# Mutating a minibinder against a 2Fe-2S cluster binding protein

A cysteine sits in a loop of the target, offering its backbone to a tyrosine on the binder. The target is a 2Fe-2S iron-sulfur cluster binding domain-containing protein from Actinomycetota, and the binder is a helical minibinder of 91 residues.

Target sequence: MSLVHVDPIGIDLEVAAGETVMAAARAAGYGWPTVCDASASCGTCVSIVKDGADNCGEMPDDERETLARTLVPLDGQRRLACRLTVTGPVTLSKRGVHVADSSAT

Starting binder sequence: SRLMRMMAEAERLILRLYAMVVSMAPADKRAQREVRAFGEEIARRLPEIKRLANRSNYRRYEKLRDMFAGTVHLAAIRTGNEEFLELLDGQ

The predicted pose of the binder on its target:
Amino acid sequence: MSLVHVDPIGIDLEVAAGETVMAAARAAGYGWPTVCDASASCGTCVSIVKDGADNCGEMPDDERETLARTLVPLDGQRRLACRLTVTGPVTLSKRGVHVADSSAT
Amino acid sequence: SRLMRMMAEAERLILRLYAMVVSMAPADKRAQREVRAFGEEIARRLPEIKRLANRSNYRRYEKLRDMFAGTVHLAAIRTGNEEFLELLDGQ
């Protein structure tokens, strides 16, 4: 388990080894801004790594292709939350992360 | 119903916004202004949809809000222009 801190909402997510940040957020009851719903095709789940870049898992090919196609810098600090795995503490910046309304069921 | 049509139209506008964001050159200030102006129309519609949503369709509103926020944040990241994030004020 690694802690991922998300600003500006100010939450800490417990992310298991091999779990994506977006999956962990959803499991914890948070919504993550996205158009393509975790298919890594649209780039809208992109987040900025403010701290802990060395703890971010290797960028898979589909993530790299989407960032390149959308002209987002491939600098390791911009990562798709739907593909980002972690091996230690990370701090992310992503506007629009929010508590999901669980009453929809 | 009227709400369902409002939601479908908002979704179409958000997807058009996404297309505009990914097609604009990141340094093109005129394109940035046009994209922001288009985003302002969507930003006006979402609060009305939220107000009219009920228990059975609130999750669809949340999906629209997430799609809009993700698209706006991508625009800010691509361009370095954080003024795009003002579209999310009040969302």

None of these binders has been made or tested, so every structure and outcome is computed.

The tyrosine is binder Tyr18, on helix 1, and the cysteine is target Cys42. Most other starting contacts come from binder helix 3. Each variant mutates the running best, initially the starting binder.

## Glutamine in place of Tyr18

Should glutamine replace Tyr18, the target is predicted to be held more weakly. The tyrosine hydrogen-bonds to the backbone of target Cys42 and rests against Cys42 and Thr44. Glutamine can also donate a hydrogen bond, so the missing ring may be the problem, although this variant has no reliable pose to confirm it. Tyr18 stays.

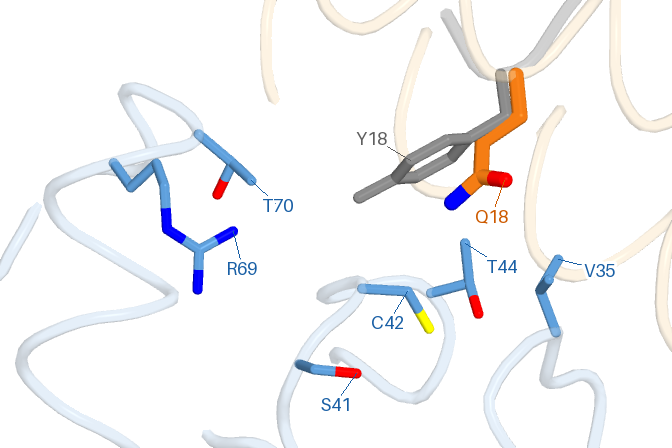
Glutamine (new, orange) in place of Tyr18 (old, gray), with target residues including Cys42 and Thr44 in blue. Each close-up shows one of several predicted models, with close polar atoms joined by dashes; the text follows the consensus of the predictions, so the two can differ.

## Glutamate in place of Arg55, threonine in place of Asp89

Glutamate in place of Arg55 with threonine in place of Asp89 is predicted to bind about as well as the running best. Both positions lie in binder loops. Position 55 has no lasting target contact before or after, while threonine gives up a salt bridge to target Arg95. That bridge seems dispensable here, but neither mutation is kept.

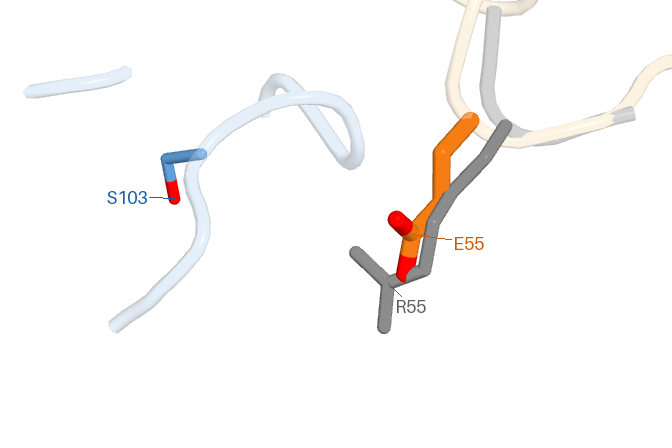
Glutamate in place of Arg55, with target Ser103.

## Proline in place of Arg78

With the running best as the baseline, proline in place of Arg78 lowers predicted affinity. The arginine, on helix 3, lies against target Thr70 and hydrogen-bonds to its backbone. The variant cannot be placed with confidence, but proline lacks a backbone amide hydrogen and may distort the helix. It is set aside.

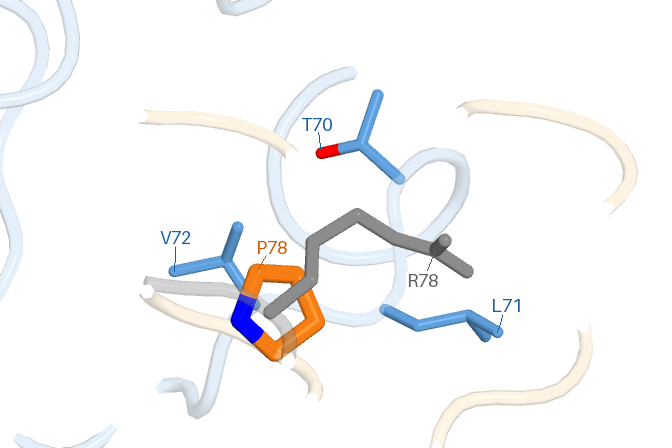
Proline in place of Arg78, with target Thr70, Leu71 and Val72.

## Glutamate in place of His73

The outcome of glutamate in place of His73 is a large predicted gain in binding. The histidine, on helix 3, touches and hydrogen-bonds to target Lys94. Glutamate forms a salt bridge with that lysine and also reaches target Arg95, lying against it and hydrogen-bonding to its backbone. A negative charge plausibly suits these two positive neighbours. This variant becomes the running best.

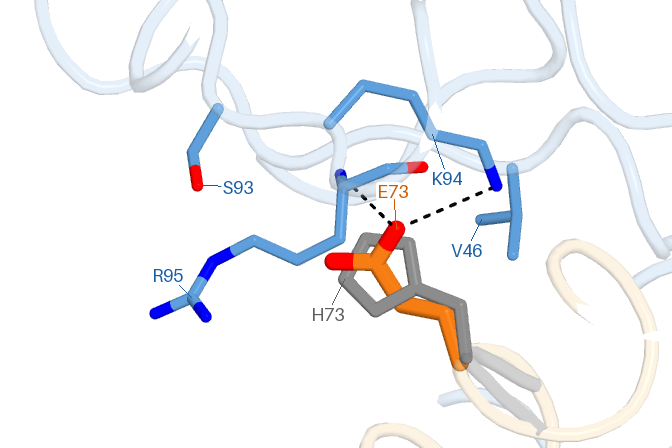
Glutamate in place of His73, with target Lys94 and Arg95.

## Alanine in place of Tyr58, phenylalanine in place of Arg78

Should alanine replace Tyr58 and phenylalanine replace Arg78, the expected hold on the target is much weaker. The original residues sit toward opposite ends of helix 3, meeting target Asp101 and Thr70 respectively. One mutation removes a ring and the other adds one. With no trustworthy pose, the loss cannot be assigned to either, and both are dropped.

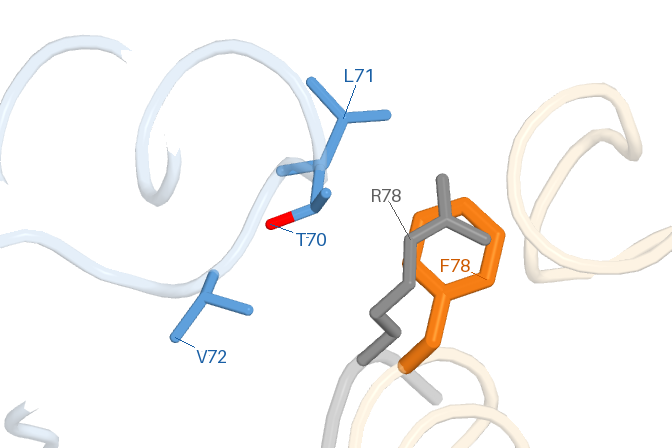
Phenylalanine in place of Arg78, with target Thr70, Leu71 and Val72.

## Glycine in place of Ala19

Glycine in place of Ala19 comes out level with the running best in predicted binding. Neither residue makes steady contact with the target from this helix 1 position, which probably explains the indifference. Ala19 remains.

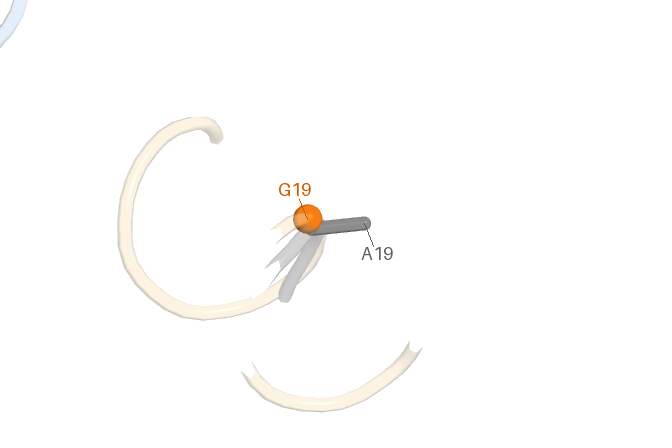
Glycine in place of Ala19, with no target residue near enough to draw.

## Glutamate in place of Arg16, glutamine in place of Arg65

Relative to the running best, glutamate in place of Arg16 with glutamine in place of Arg65 raises predicted affinity. Position 16, on helix 1, has no stable target contact either way. On helix 3, Arg65 touches and hydrogen-bonds to target His98, and glutamine loses both interactions. The contacts therefore do not explain the gain, though the binder's reduced positive charge might contribute. Both mutations are carried forward.

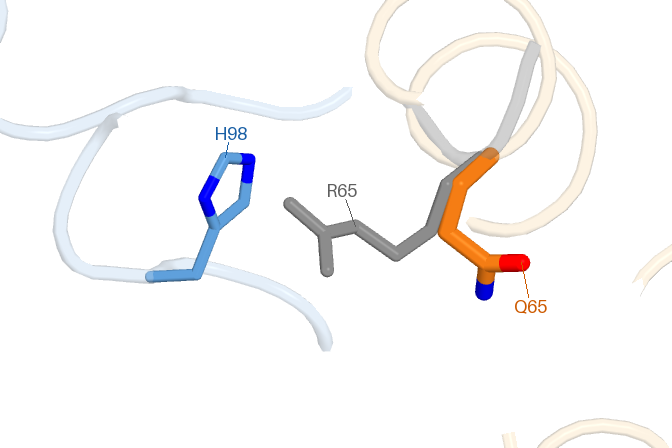
Glutamine in place of Arg65, with target His98.

## Isoleucine in place of Arg78

Isoleucine in place of Arg78 brings a gain in modelled binding. It gives up the hydrogen bond to the backbone of target Thr70 but still rests against that residue, and neighbouring binder Ile77 now reaches target Val72. A compact nonpolar side chain may fit this patch well enough to outweigh the lost bond. Ile78 joins the running best.

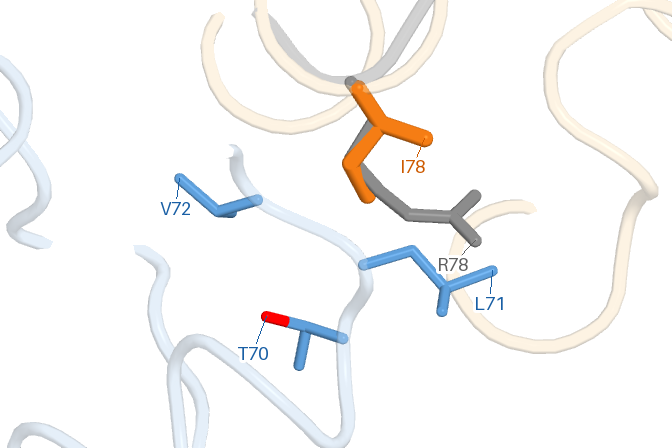
Isoleucine in place of Arg78, with target Thr70, Leu71 and Val72.

## Aspartate in place of Pro26, threonine in place of Glu62

Should aspartate replace Pro26 and threonine replace Glu62, the target is expected to be held more weakly. Loop position 26 loses its contact with target Leu71, which binder Ala25 takes up. On helix 3, Glu62 lies against target Asp101 and hydrogen-bonds to its backbone, whereas threonine only grazes target His98. Separating two acids looks attractive, but any relief seems outweighed by the lost contacts. Neither mutation is kept.

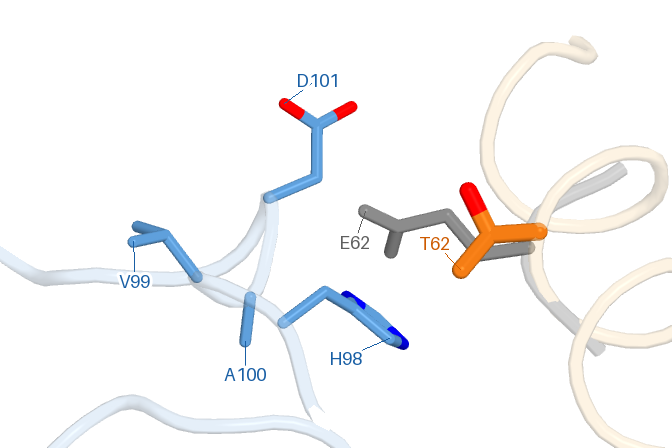
Threonine in place of Glu62, with target His98 through Asp101.

## Tyrosine in place of Leu74

Tyrosine in place of Leu74 falls far below the running best in predicted binding. The leucine, on helix 3, sits against target Gly43. Tyrosine instead meets target Thr44, Thr70 and Val72 and hydrogen-bonds to the Thr70 backbone, while binder Ile77 gains contact with target Arg78. These added contacts do not account for the loss. Perhaps the ring cannot match leucine's close fit over the glycine. Leu74 stays.

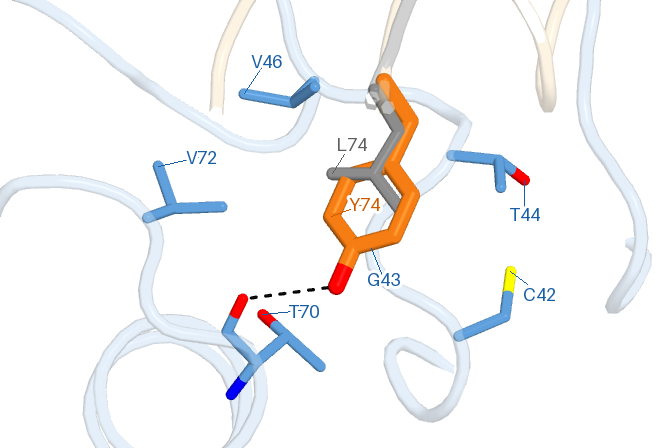
Tyrosine in place of Leu74, with target Gly43, Thr44, Thr70 and Val72.

## Leucine in place of Ile78

Against the running best, leucine in place of Ile78 sharply lowers computed affinity. Where isoleucine rests on target Thr70, leucine only brushes Thr70, Leu71 and Val72. Binder Ile77 also trades target Val72 for target Arg78. Leucine and isoleucine are isomers, so shape is the likely cause: isoleucine branches closer to the backbone. Ile78 is retained.

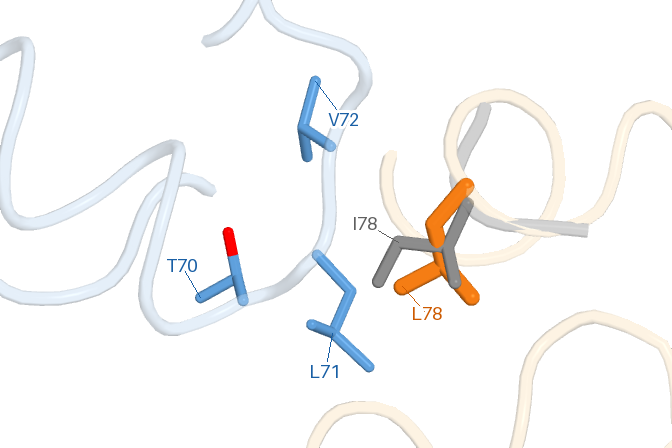
Leucine in place of Ile78, with target Thr70, Leu71 and Val72.

## Isoleucine in place of Asp66, threonine in place of Leu74

The outcome of isoleucine in place of Asp66 with threonine in place of Leu74 is a large predicted loss of binding. Asp66, midway along helix 3, touches target Pro33, hydrogen-bonds to target His98 and shares a backbone-to-backbone hydrogen bond with target Thr34. Isoleucine has no polar side-chain group, and threonine may cover target Gly43 less well than leucine. Without a dependable pose, either could be responsible. Both are discarded.

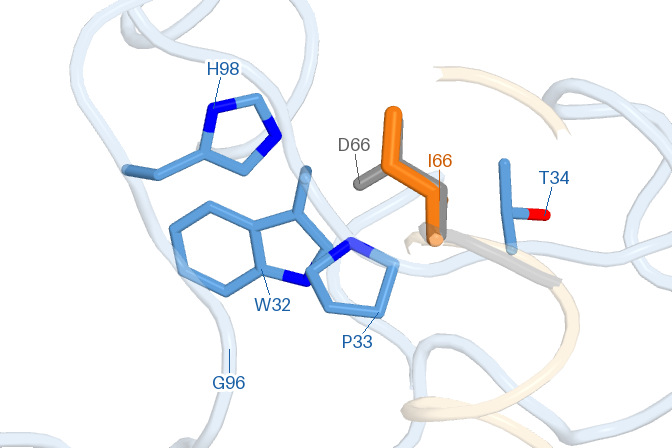
Isoleucine in place of Asp66, laid onto the earlier design's pose, with target Pro33, Thr34 and His98.

## Alanine in place of Leu15

Should alanine replace Leu15, the target is predicted to be held about equally tightly. This helix 1 leucine only skims target Val35, and alanine makes no steady contact, so little appears to be at stake. The running best is unchanged.

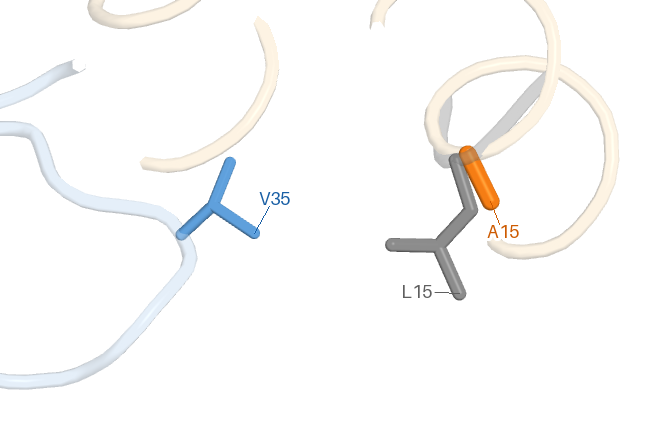
Alanine in place of Leu15, with target Val35.

## Glutamine in place of Tyr18, aspartate in place of Leu74

Modelling puts glutamine in place of Tyr18 with aspartate in place of Leu74 far below the running best. Both original residues cover the target loop from Cys42 to Thr44, and the variant has no convincing pose. Glutamine is already unfavorable alone, and aspartate may add the cost of burying a charge against target Gly43. Neither is adopted.

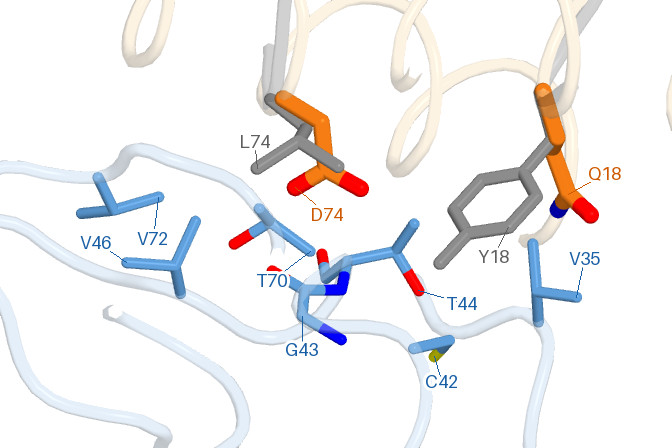
Glutamine in place of Tyr18 and aspartate in place of Leu74, laid onto the earlier design's pose, with target Cys42, Gly43 and Thr44.

## Lysine in place of Glu62, serine in place of Met67

With the running best as the baseline, lysine in place of Glu62 with serine in place of Met67 greatly lowers predicted affinity. Lysine might seem a natural partner for target Asp101, yet it settles against target His98, and the backbone hydrogen bond disappears. Further along helix 3, Met67 rests on target Val35, while serine scarcely reaches Thr34 and Val35. Either loss could matter, and both mutations are dropped.

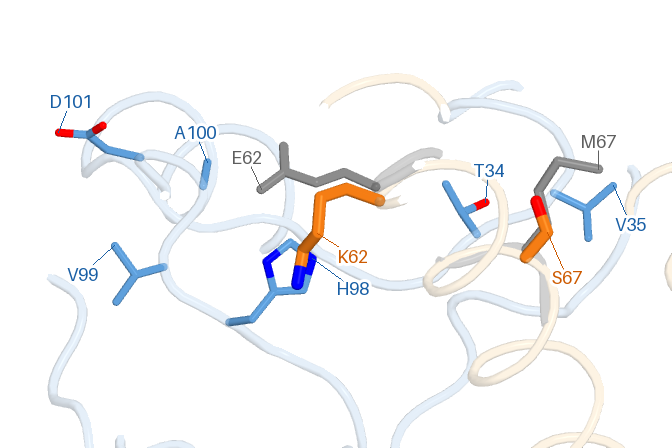
Lysine in place of Glu62 and serine in place of Met67, with target Val35, His98 and Asp101.

## Histidine in place of Glu73

Histidine in place of Glu73 results in a predicted loss of binding. It still touches target Lys94 and Arg95 and keeps the hydrogen bond to the Arg95 backbone, but the salt bridge to Lys94 is gone. Binder Asp89 regains its bridge to target Arg95 without making up the difference. This reversal supports charge pairing as glutamate's advantage, and Glu73 stays.

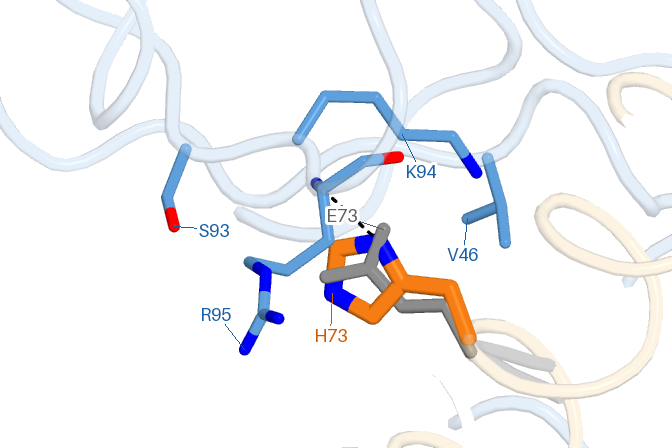
Histidine in place of Glu73, with target Lys94 and Arg95.

## Isoleucine in place of Tyr18, threonine in place of Glu62

Should isoleucine replace Tyr18 and threonine replace Glu62, the predicted hold on the target is far weaker. Isoleucine touches target Val35 and Thr44 but loses the contact and hydrogen bond with Cys42. Threonine again leaves target Asp101 for a glancing contact with His98. Each mutation removes a bond to the target's backbone, although their shares of the loss are unknown. Neither is kept.

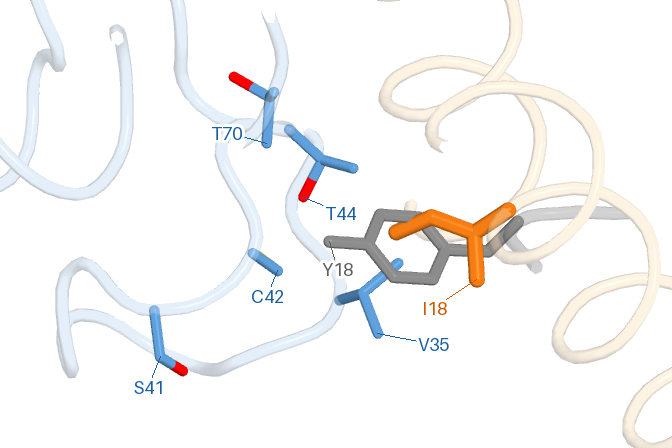
Isoleucine in place of Tyr18, with target Val35, Cys42 and Thr44.

## The resulting design

The overall best carries glutamate in place of Arg16, glutamine in place of Arg65, glutamate in place of His73 and isoleucine in place of Arg78. Its predicted binding is far better than the starting binder's, and its interface is modelled with confidence.

Final binder sequence: SRLMRMMAEAERLILELYAMVVSMAPADKRAQREVRAFGEEIARRLPEIKRLANRSNYRRYEKLQDMFAGTVELAAIITGNEEFLELLDGQ

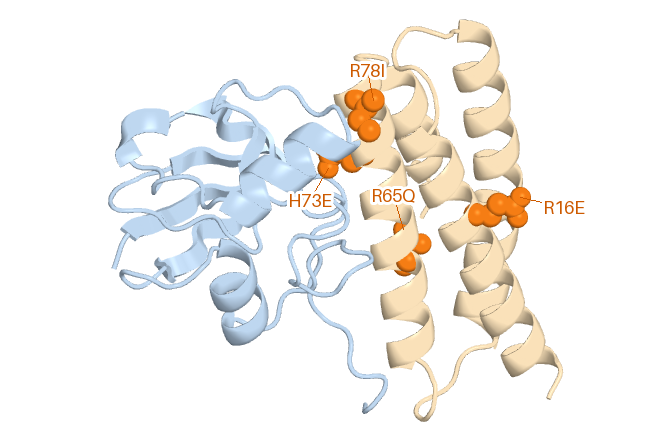
The whole final complex, with the target pale blue, the binder pale orange and side chains that differ from the start as orange spheres.

## What this target wants from a binder

The predictions favor glutamate at binder position 73, facing target Lys94 and Arg95, and isoleucine at 78, against target Thr70. Over the target's Cys42 loop they favor tyrosine at 18, with its ring and hydrogen bond, and nonpolar leucine at 74. Single mutations support each of these choices.

Paired mutations give less direct support for keeping binder Tyr58 and Glu62 beside target Asp101, binder Asp66 beside target Pro33 and His98, and binder Met67 on target Val35. Glutamate at 16 and glutamine at 65 are favored as a pair. Binder Ile77, never varied, supplies nonpolar contact with target Val46, Ile48 and Val72.

The predictions argue against proline or leucine at 78, tyrosine at 74 and glutamine at 18. Every variant that replaces Glu62 or puts a small polar residue at 74 also fares worse, though always alongside another mutation. On this surface, modelled binding appears to reward matching shape and a well-placed charge more than simply adding contacts.